# Side-chain changes in a minibinder against a Spo0E family phosphatase

The target is an aspartyl-phosphate phosphatase Spo0E family protein from Bacillales.

Target sequence: MIGIHSAHRRLAELTLKAKSTGGNYDRLSAVEKQELAHCLTVNLELVRKLDSLKSLAFVAYEQGDMVWHEEICERLEEMEAGLL

Starting binder sequence: MSDEEVKALVEELARIITADIRQGENKEAVGYLLVAYSELSLASLADVLRLVGEALAGSKKDRETLKAAVWEMFRIIRENN

Modelled complex:
Amino acid sequence: MIGIHSAHRRLAELTLKAKSTGGNYDRLSAVEKQELAHCLTVNLELVRKLDSLKSLAFVAYEQGDMVWHEEICERLEEMEAGLL
Amino acid sequence: MSDEEVKALVEELARIITADIRQGENKEAVGYLLVAYSELSLASLADVLRLVGEALAGSKKDRETLKAAVWEMFRIIRENN
Repeated sequence: MIGIHSAHRRLAELTLKAKSTGGNYDRLSAVEKQELAHCLTVNLELVRKLDSLKSLAFVAYEQGDMVWHEEICERLEEMEAGLL
Repeated sequence: MSDEEVKALVEELARIITADIRQGENKEAVGYLLVAYSELSLASLADVLRLVGEALAGSKKDRETLKAAVWEMFRIIRENN
């Protein structure tokens, strides 16, 4: 979960608003629905980037490049720390 | 794409990126890495990187260039978020 990114804060606001109407996202305004779609797209790209770094770490490990592997793992830790 | 078409694309991208790095065409290598990132599954992207890394194993300079190109790819991807 990426709780400090501005898109996730906005997603939380929109989700809370929809919950106040029984979980009915259809009652969001047209602008709010577009904001929701944007937040979901940003989340997709962030998840894809994290997963890509994990795949790269595996490749570096399989090739015995432990310096590169460590660099990638440090980058992952930085991103995951921002998620928590 | 079929599995055969994906495999052929993986192998072609790996050949192109390897050649670009060997020739010092670093901007072109980053471009093809971005194509691989955007067009392939994560497993297939990993296969491209594995093939390029294996091809460049005999050259420390080319391996360092590959690493720099991969980090530049991720920098560009981050800026587009």

Every structure and binding effect described here is computed, not measured.

## 1. V70->T/W71->S

Both changes fall in binder helix 4. The starting design, our incumbent, has no reliable placement on the target, so we cannot say what V70 and W71 touch. The prediction places this mutant below the incumbent. Its placement is also uncertain. Trading two hydrophobic side chains for small polar ones may remove useful packing surface.

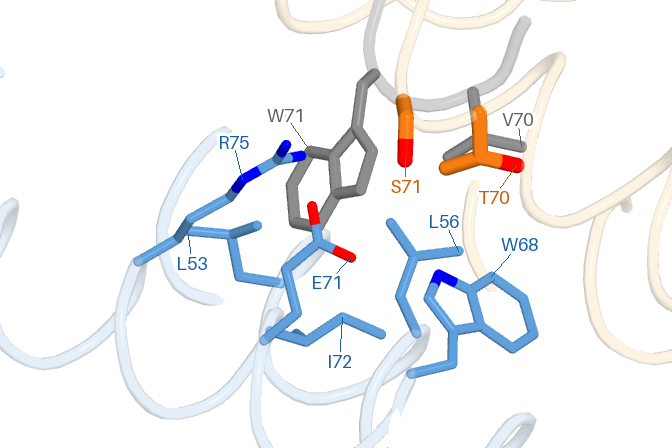
Binder changes V70->T/W71->S with target L53, L56, W68, E71, I72 and R75; old side chains are gray, new ones orange and target residues blue. Only one of the repeated predictions is pictured each time, with dashes for its possible hydrogen bonds; the discussion ignores those that don't recur across predictions.

## 2. K67->I

Binder K67, a helix 4 lysine with no assignable partner, becomes isoleucine. The predicted effect is unfavorable for binding. No dependable pose emerges, though losing the positive charge or the long, flexible chain could be the cost.

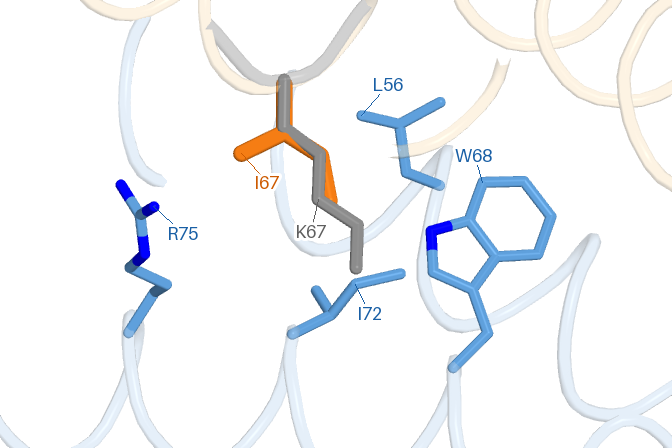
Binder change K67->I with target L56, W68, I72 and R75, the old binder laid onto the new pose.

## 3. Y37->T

In binder helix 2, threonine replaces Y37, whose contacts are undefined. Relative to the incumbent, this is expected to be detrimental to binding. The docking stays ambiguous. Threonine keeps a hydroxyl, so the ring or its reach may be what matters.

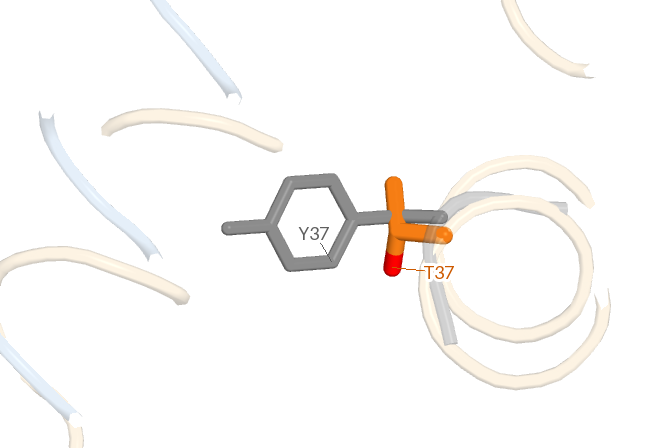
Binder change Y37->T, the old binder laid onto the new pose, with no target residue near enough to draw.

## 4. R50->T/V70->Y

This mutant shortens binder R50 in helix 3 and enlarges V70 in helix 4, neither with known partners. The bottom line is poorer predicted binding. Without a trustworthy complex, we cannot separate the lost charge from the added bulk.

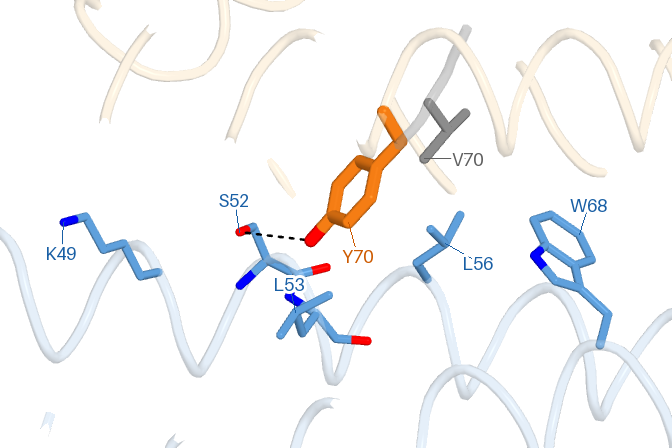
Binder change V70->Y with target K49, S52, L53, L56 and W68.

## 5. K67->A

Binder K67, its contacts unresolved, is trimmed to alanine. The model reports impaired binding, again without a settled pose. Alanine suits a helix well, so this result and the isoleucine one suggest that the lysine itself contributes something.

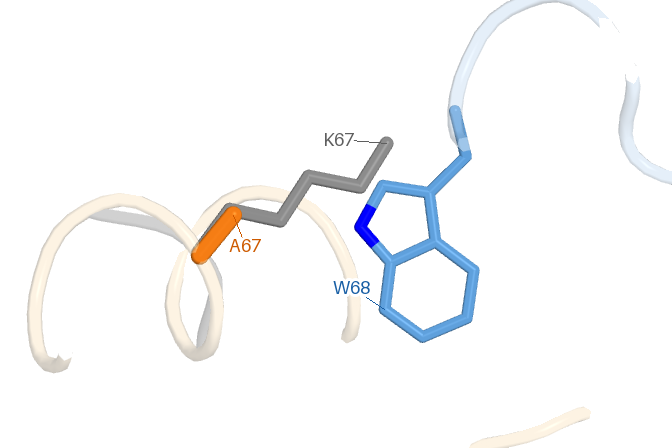
Binder change K67->A with target W68, the old binder laid onto the new pose.

## 6. R50->G

Glycine replaces binder R50, which we cannot place against the target. The calculation ranks the mutant below the incumbent. There are no reliable contacts to explain this, but glycine both removes the charge and tends to loosen a helix.

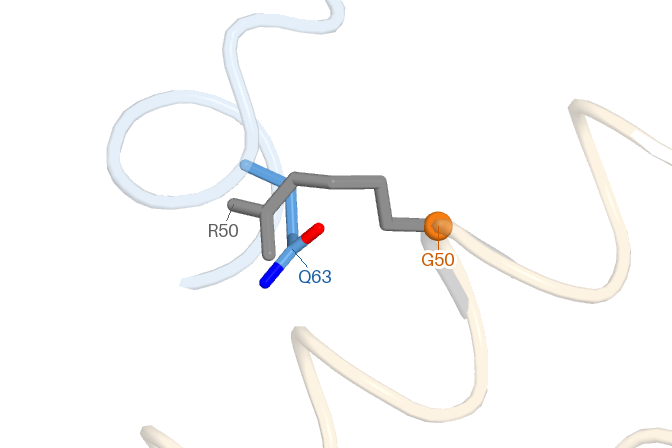
Binder change R50->G with target Q63, the old binder laid onto the new pose.

## 7. Y37->H/L49->I

Binder Y37 takes a smaller, more polar ring, and L49 in helix 3 becomes beta-branched. Neither has defined contacts in the incumbent. The computed effect on binding is unfavorable. The pose remains doubtful, and either change could be responsible.

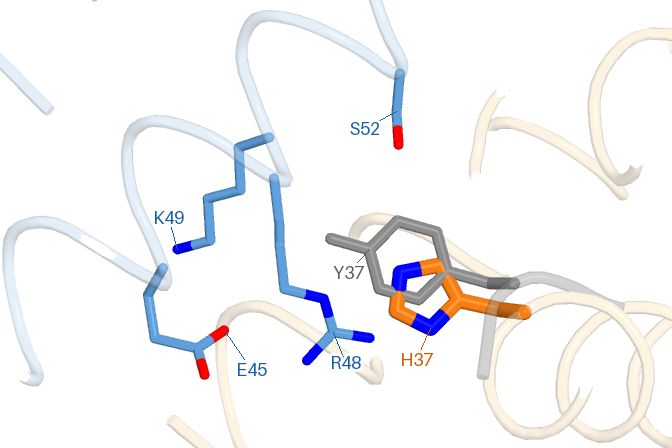
Binder change Y37->H with target E45, R48, K49 and S52.

## 8. W71->S

Here binder W71, partners unknown, becomes serine on its own. The change is predicted to harm binding relative to the incumbent. We get no credible pose, but losing the indole is apparently costly even with binder V70 intact.

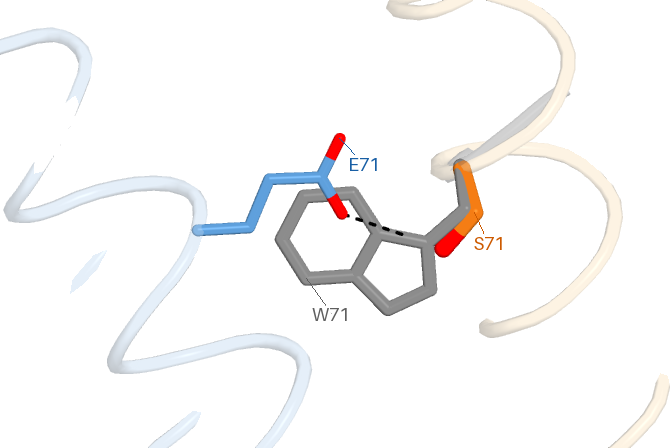
Binder change W71->S with target E71, the old binder laid onto the new pose.

## 9. F74->E

Binder F74, another helix 4 aromatic without assignable contacts, becomes glutamate. The upshot is poorer modelled binding. The placement is still unclear, so it is only a guess that this position needs a hydrophobic group.

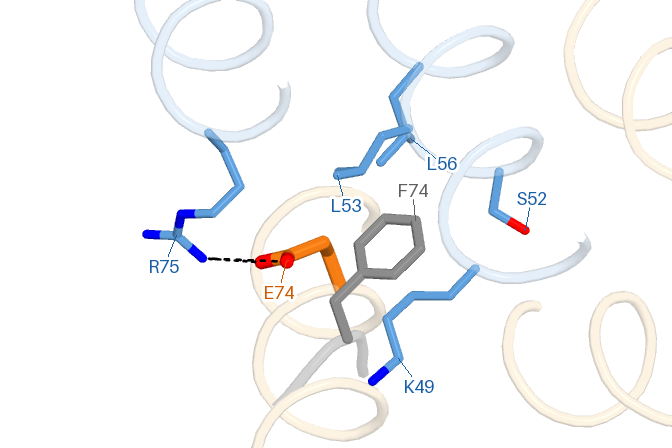
Binder change F74->E with target K49, S52, L53, L56 and R75.

## 10. R63->V/K67->Y

Two basic residues of binder helix 4, neither with established partners, become valine and tyrosine. The model returns impaired binding and no firm pose. That fits the other K67 mutants, although the share due to R63 is unknown.

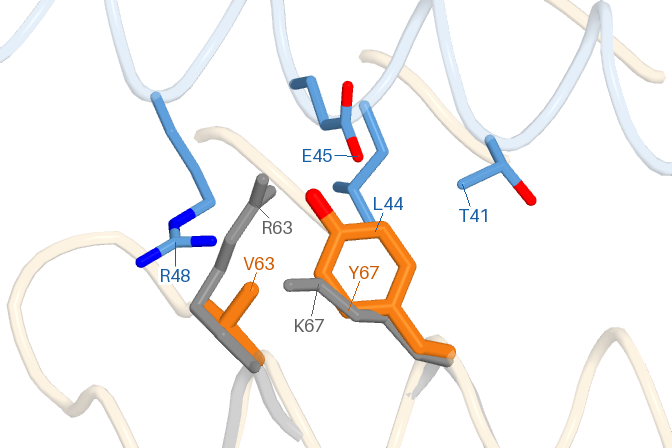
Binder changes R63->V/K67->Y with target T41, L44, E45 and R48, the old binder laid onto the new pose.

## 11. E54->N

Binder E54 in helix 3, its contacts likewise undefined, becomes asparagine. The prediction places this mutant far above the starting design, and it becomes the incumbent.

The complex now has a well-defined pose, with binder N54 hydrogen bonding to target Q63. Target E62 and D65 lie close to Q63 in sequence, so the glutamate may have been repelled by an acidic patch. A shorter, neutral amide would avoid that repulsion and still offer a polar partner.

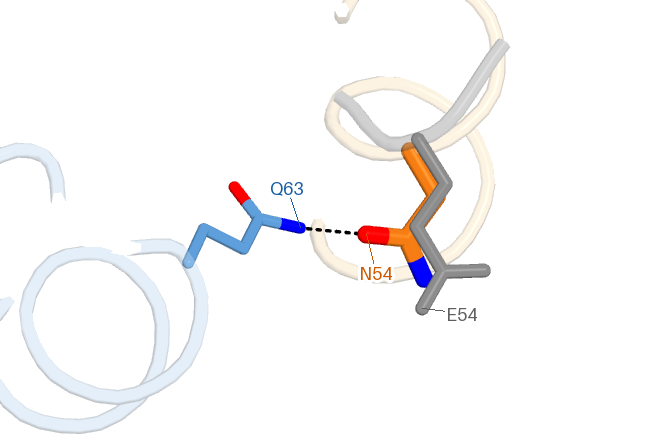
Binder change E54->N with target Q63.

## 12. Y37->D/W71->Y

Binder Y37 becomes aspartate and W71 becomes tyrosine. In the incumbent, Y37 lies against target R48 and S52 and makes backbone-mediated hydrogen bonds with R48 and K49. Binder W71 nestles among target L53, W68, E71, I72 and R75.

The predicted effect is strongly unfavorable for binding, and the defined pose is lost. Aspartate probably cannot replace the ring's packing, and tyrosine may underfill the tryptophan site, but the pair does not tell us which matters more.

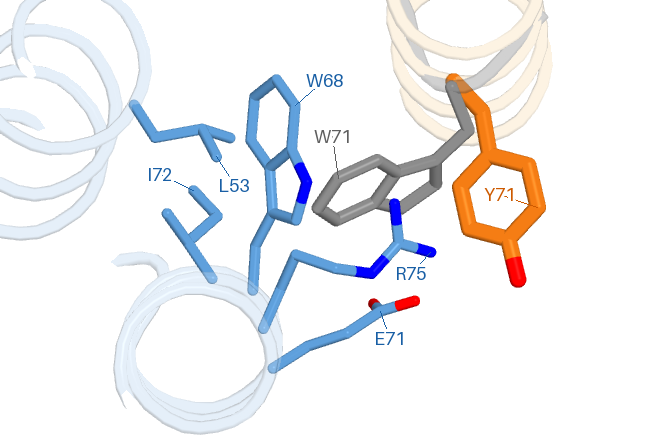
Binder change W71->Y with target L53, W68, E71, I72 and R75, the mutant laid onto the incumbent's pose.

## 13. A46->P

Proline replaces binder A46, which sits in helix 3 and just grazes target S55 and V59. This is expected to be highly detrimental to binding, and the mutant cannot be placed reliably. Proline lacks the amide hydrogen needed within a helix, so it probably distorts this part of the binding face.

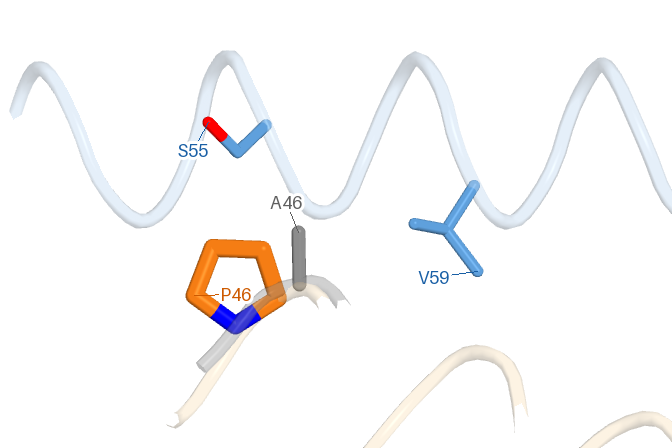
Binder change A46->P with target S55 and V59, the mutant laid onto the incumbent's pose.

## 14. R78->W

Binder R78 in helix 4, in glancing contact with target K49 and M79, becomes tryptophan. On balance, predicted binding is about the same, and the incumbent stays.

The indole rests against target K49, L53, R75 and M79, and binder F74 picks up target L56. However, packing is lost between binder Y37 and target S52, and between binder R50 and target V59. The gains and losses plausibly cancel.

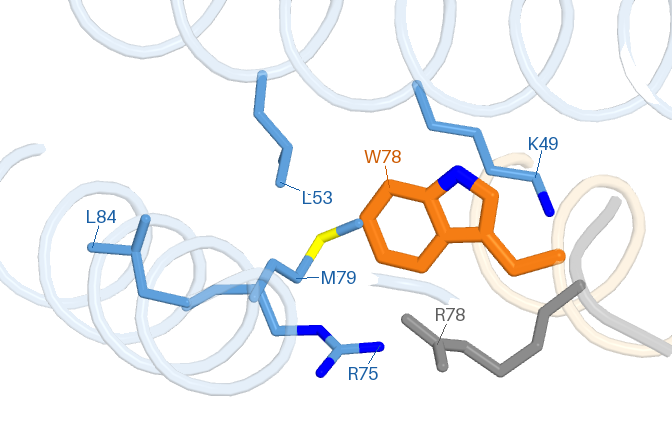
Binder change R78->W with target K49, L53, R75, M79 and L84.

## 15. L42->P

Proline replaces binder L42, which sits in helix 3 against target D51 and S52. The model reports improved binding, so this change joins E54->N in the incumbent.

P42 keeps both contacts, while binder A46 settles against target S55 and binder L49 against target L56. Position 42 is at the beginning of the helix, where proline is much better tolerated than a turn further in, at 46. Its rigidity may help seat helix 3 on the target.

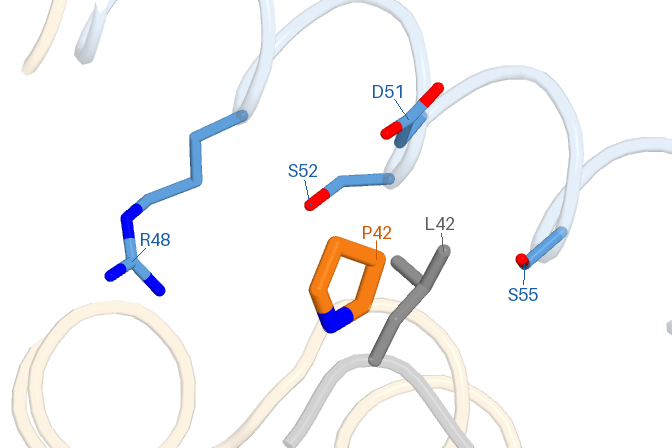
Binder change L42->P with target R48, D51, S52 and S55.

## 16. R50->L

Binder R50 becomes leucine. The arginine lies across target V59, forms a salt bridge with E62 and has a backbone hydrogen bond with Q63. The calculation puts the mutant below the incumbent.

Leucine retains only the V59 contact. Elsewhere, hydrogen bonds disappear between binder N54 and target Q63 and between binder W71 and target E71. Binder L49 shifts from target L56 to V59, while binder P42 and V70 gain contacts with target S55 and L56, respectively. These apparently do not make up for the lost polar interactions.

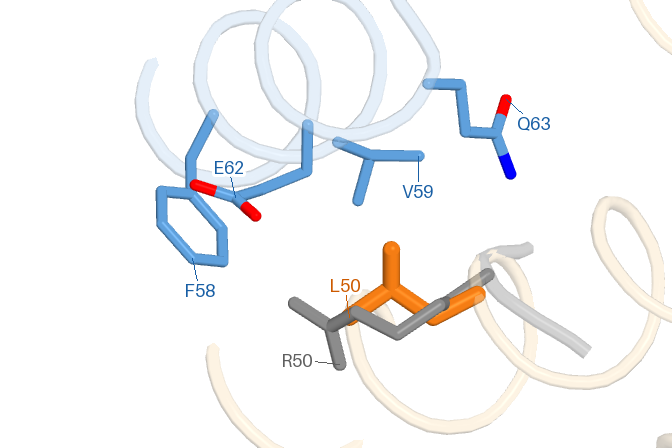
Binder change R50->L with target F58, V59, E62 and Q63.

## 17. L49->V/R78->D

Binder L49, which leans on target L56, becomes valine, and binder R78, which only brushes target K49, becomes aspartate. The predicted effect is favorable for binding, and both changes are kept.

V49 contacts target L56 and W68, and D78 forms a salt bridge with target K49. The smaller hydrophobe may allow a closer fit, and the charge reversal may turn repulsion into attraction. Neither change is tested alone, so the credit belongs to the pair.

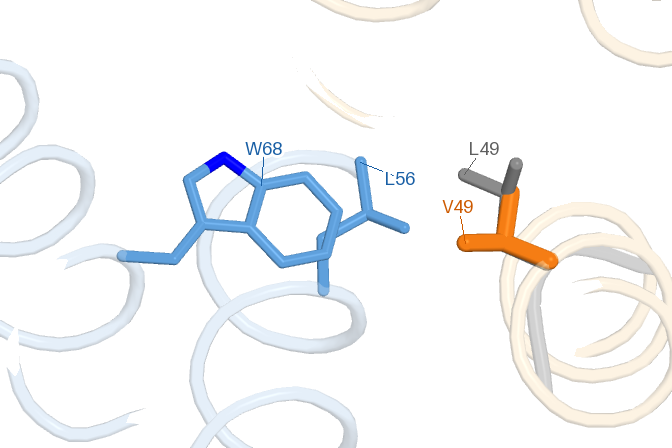
Binder change L49->V with target L56 and W68.

## What this target wants from a binder

The best design carries L42->P/L49->V/E54->N/R78->D. It has a confidently modelled interface and ranks far above the start in predicted binding.

Final binder sequence: MSDEEVKALVEELARIITADIRQGENKEAVGYLLVAYSELSPASLADVVRLVGNALAGSKKDRETLKAAVWEMFRIIDENN

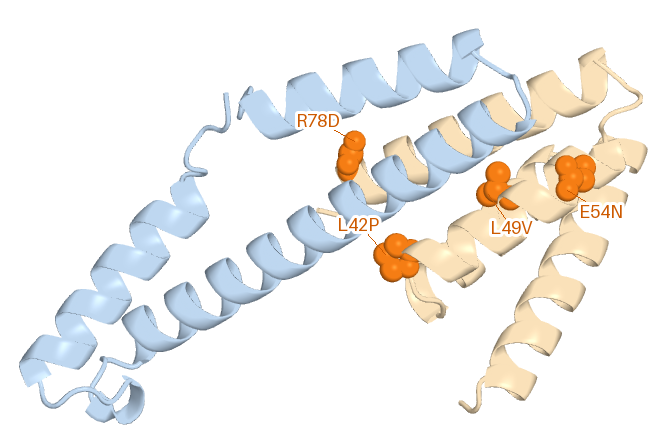
The whole final complex, with the target pale blue, the binder pale orange and side chains that differ from the start as orange spheres.

The predictions favor a hydrophobic center covering target L53, L56, W68 and I72. The binder supplies it with large aromatics, W71 and F74, and compact aliphatics, V49 and V70. Alongside, binder Y37 offers a ring and hydrogen bonds around target R48, K49 and S52. Binder P42 opens helix 3 against target D51 and S52, and the small A46 fits against target S55.

Around that center, they favor complementary polar groups. Binder R50 pairs with target E62, binder R63 and K67 with target D65, and binder D78 with target K49. A neutral amide at binder position 54, facing target Q63, gives the largest predicted gain.

On the binder, the predictions argue against glutamate at 54 or 74, small polar replacements for the aromatics at 37 and 71, removal of the basic side chains at 50 and 67, and proline within the helix at 46. Extra aromatic bulk at 78 adds local contacts but no expected benefit.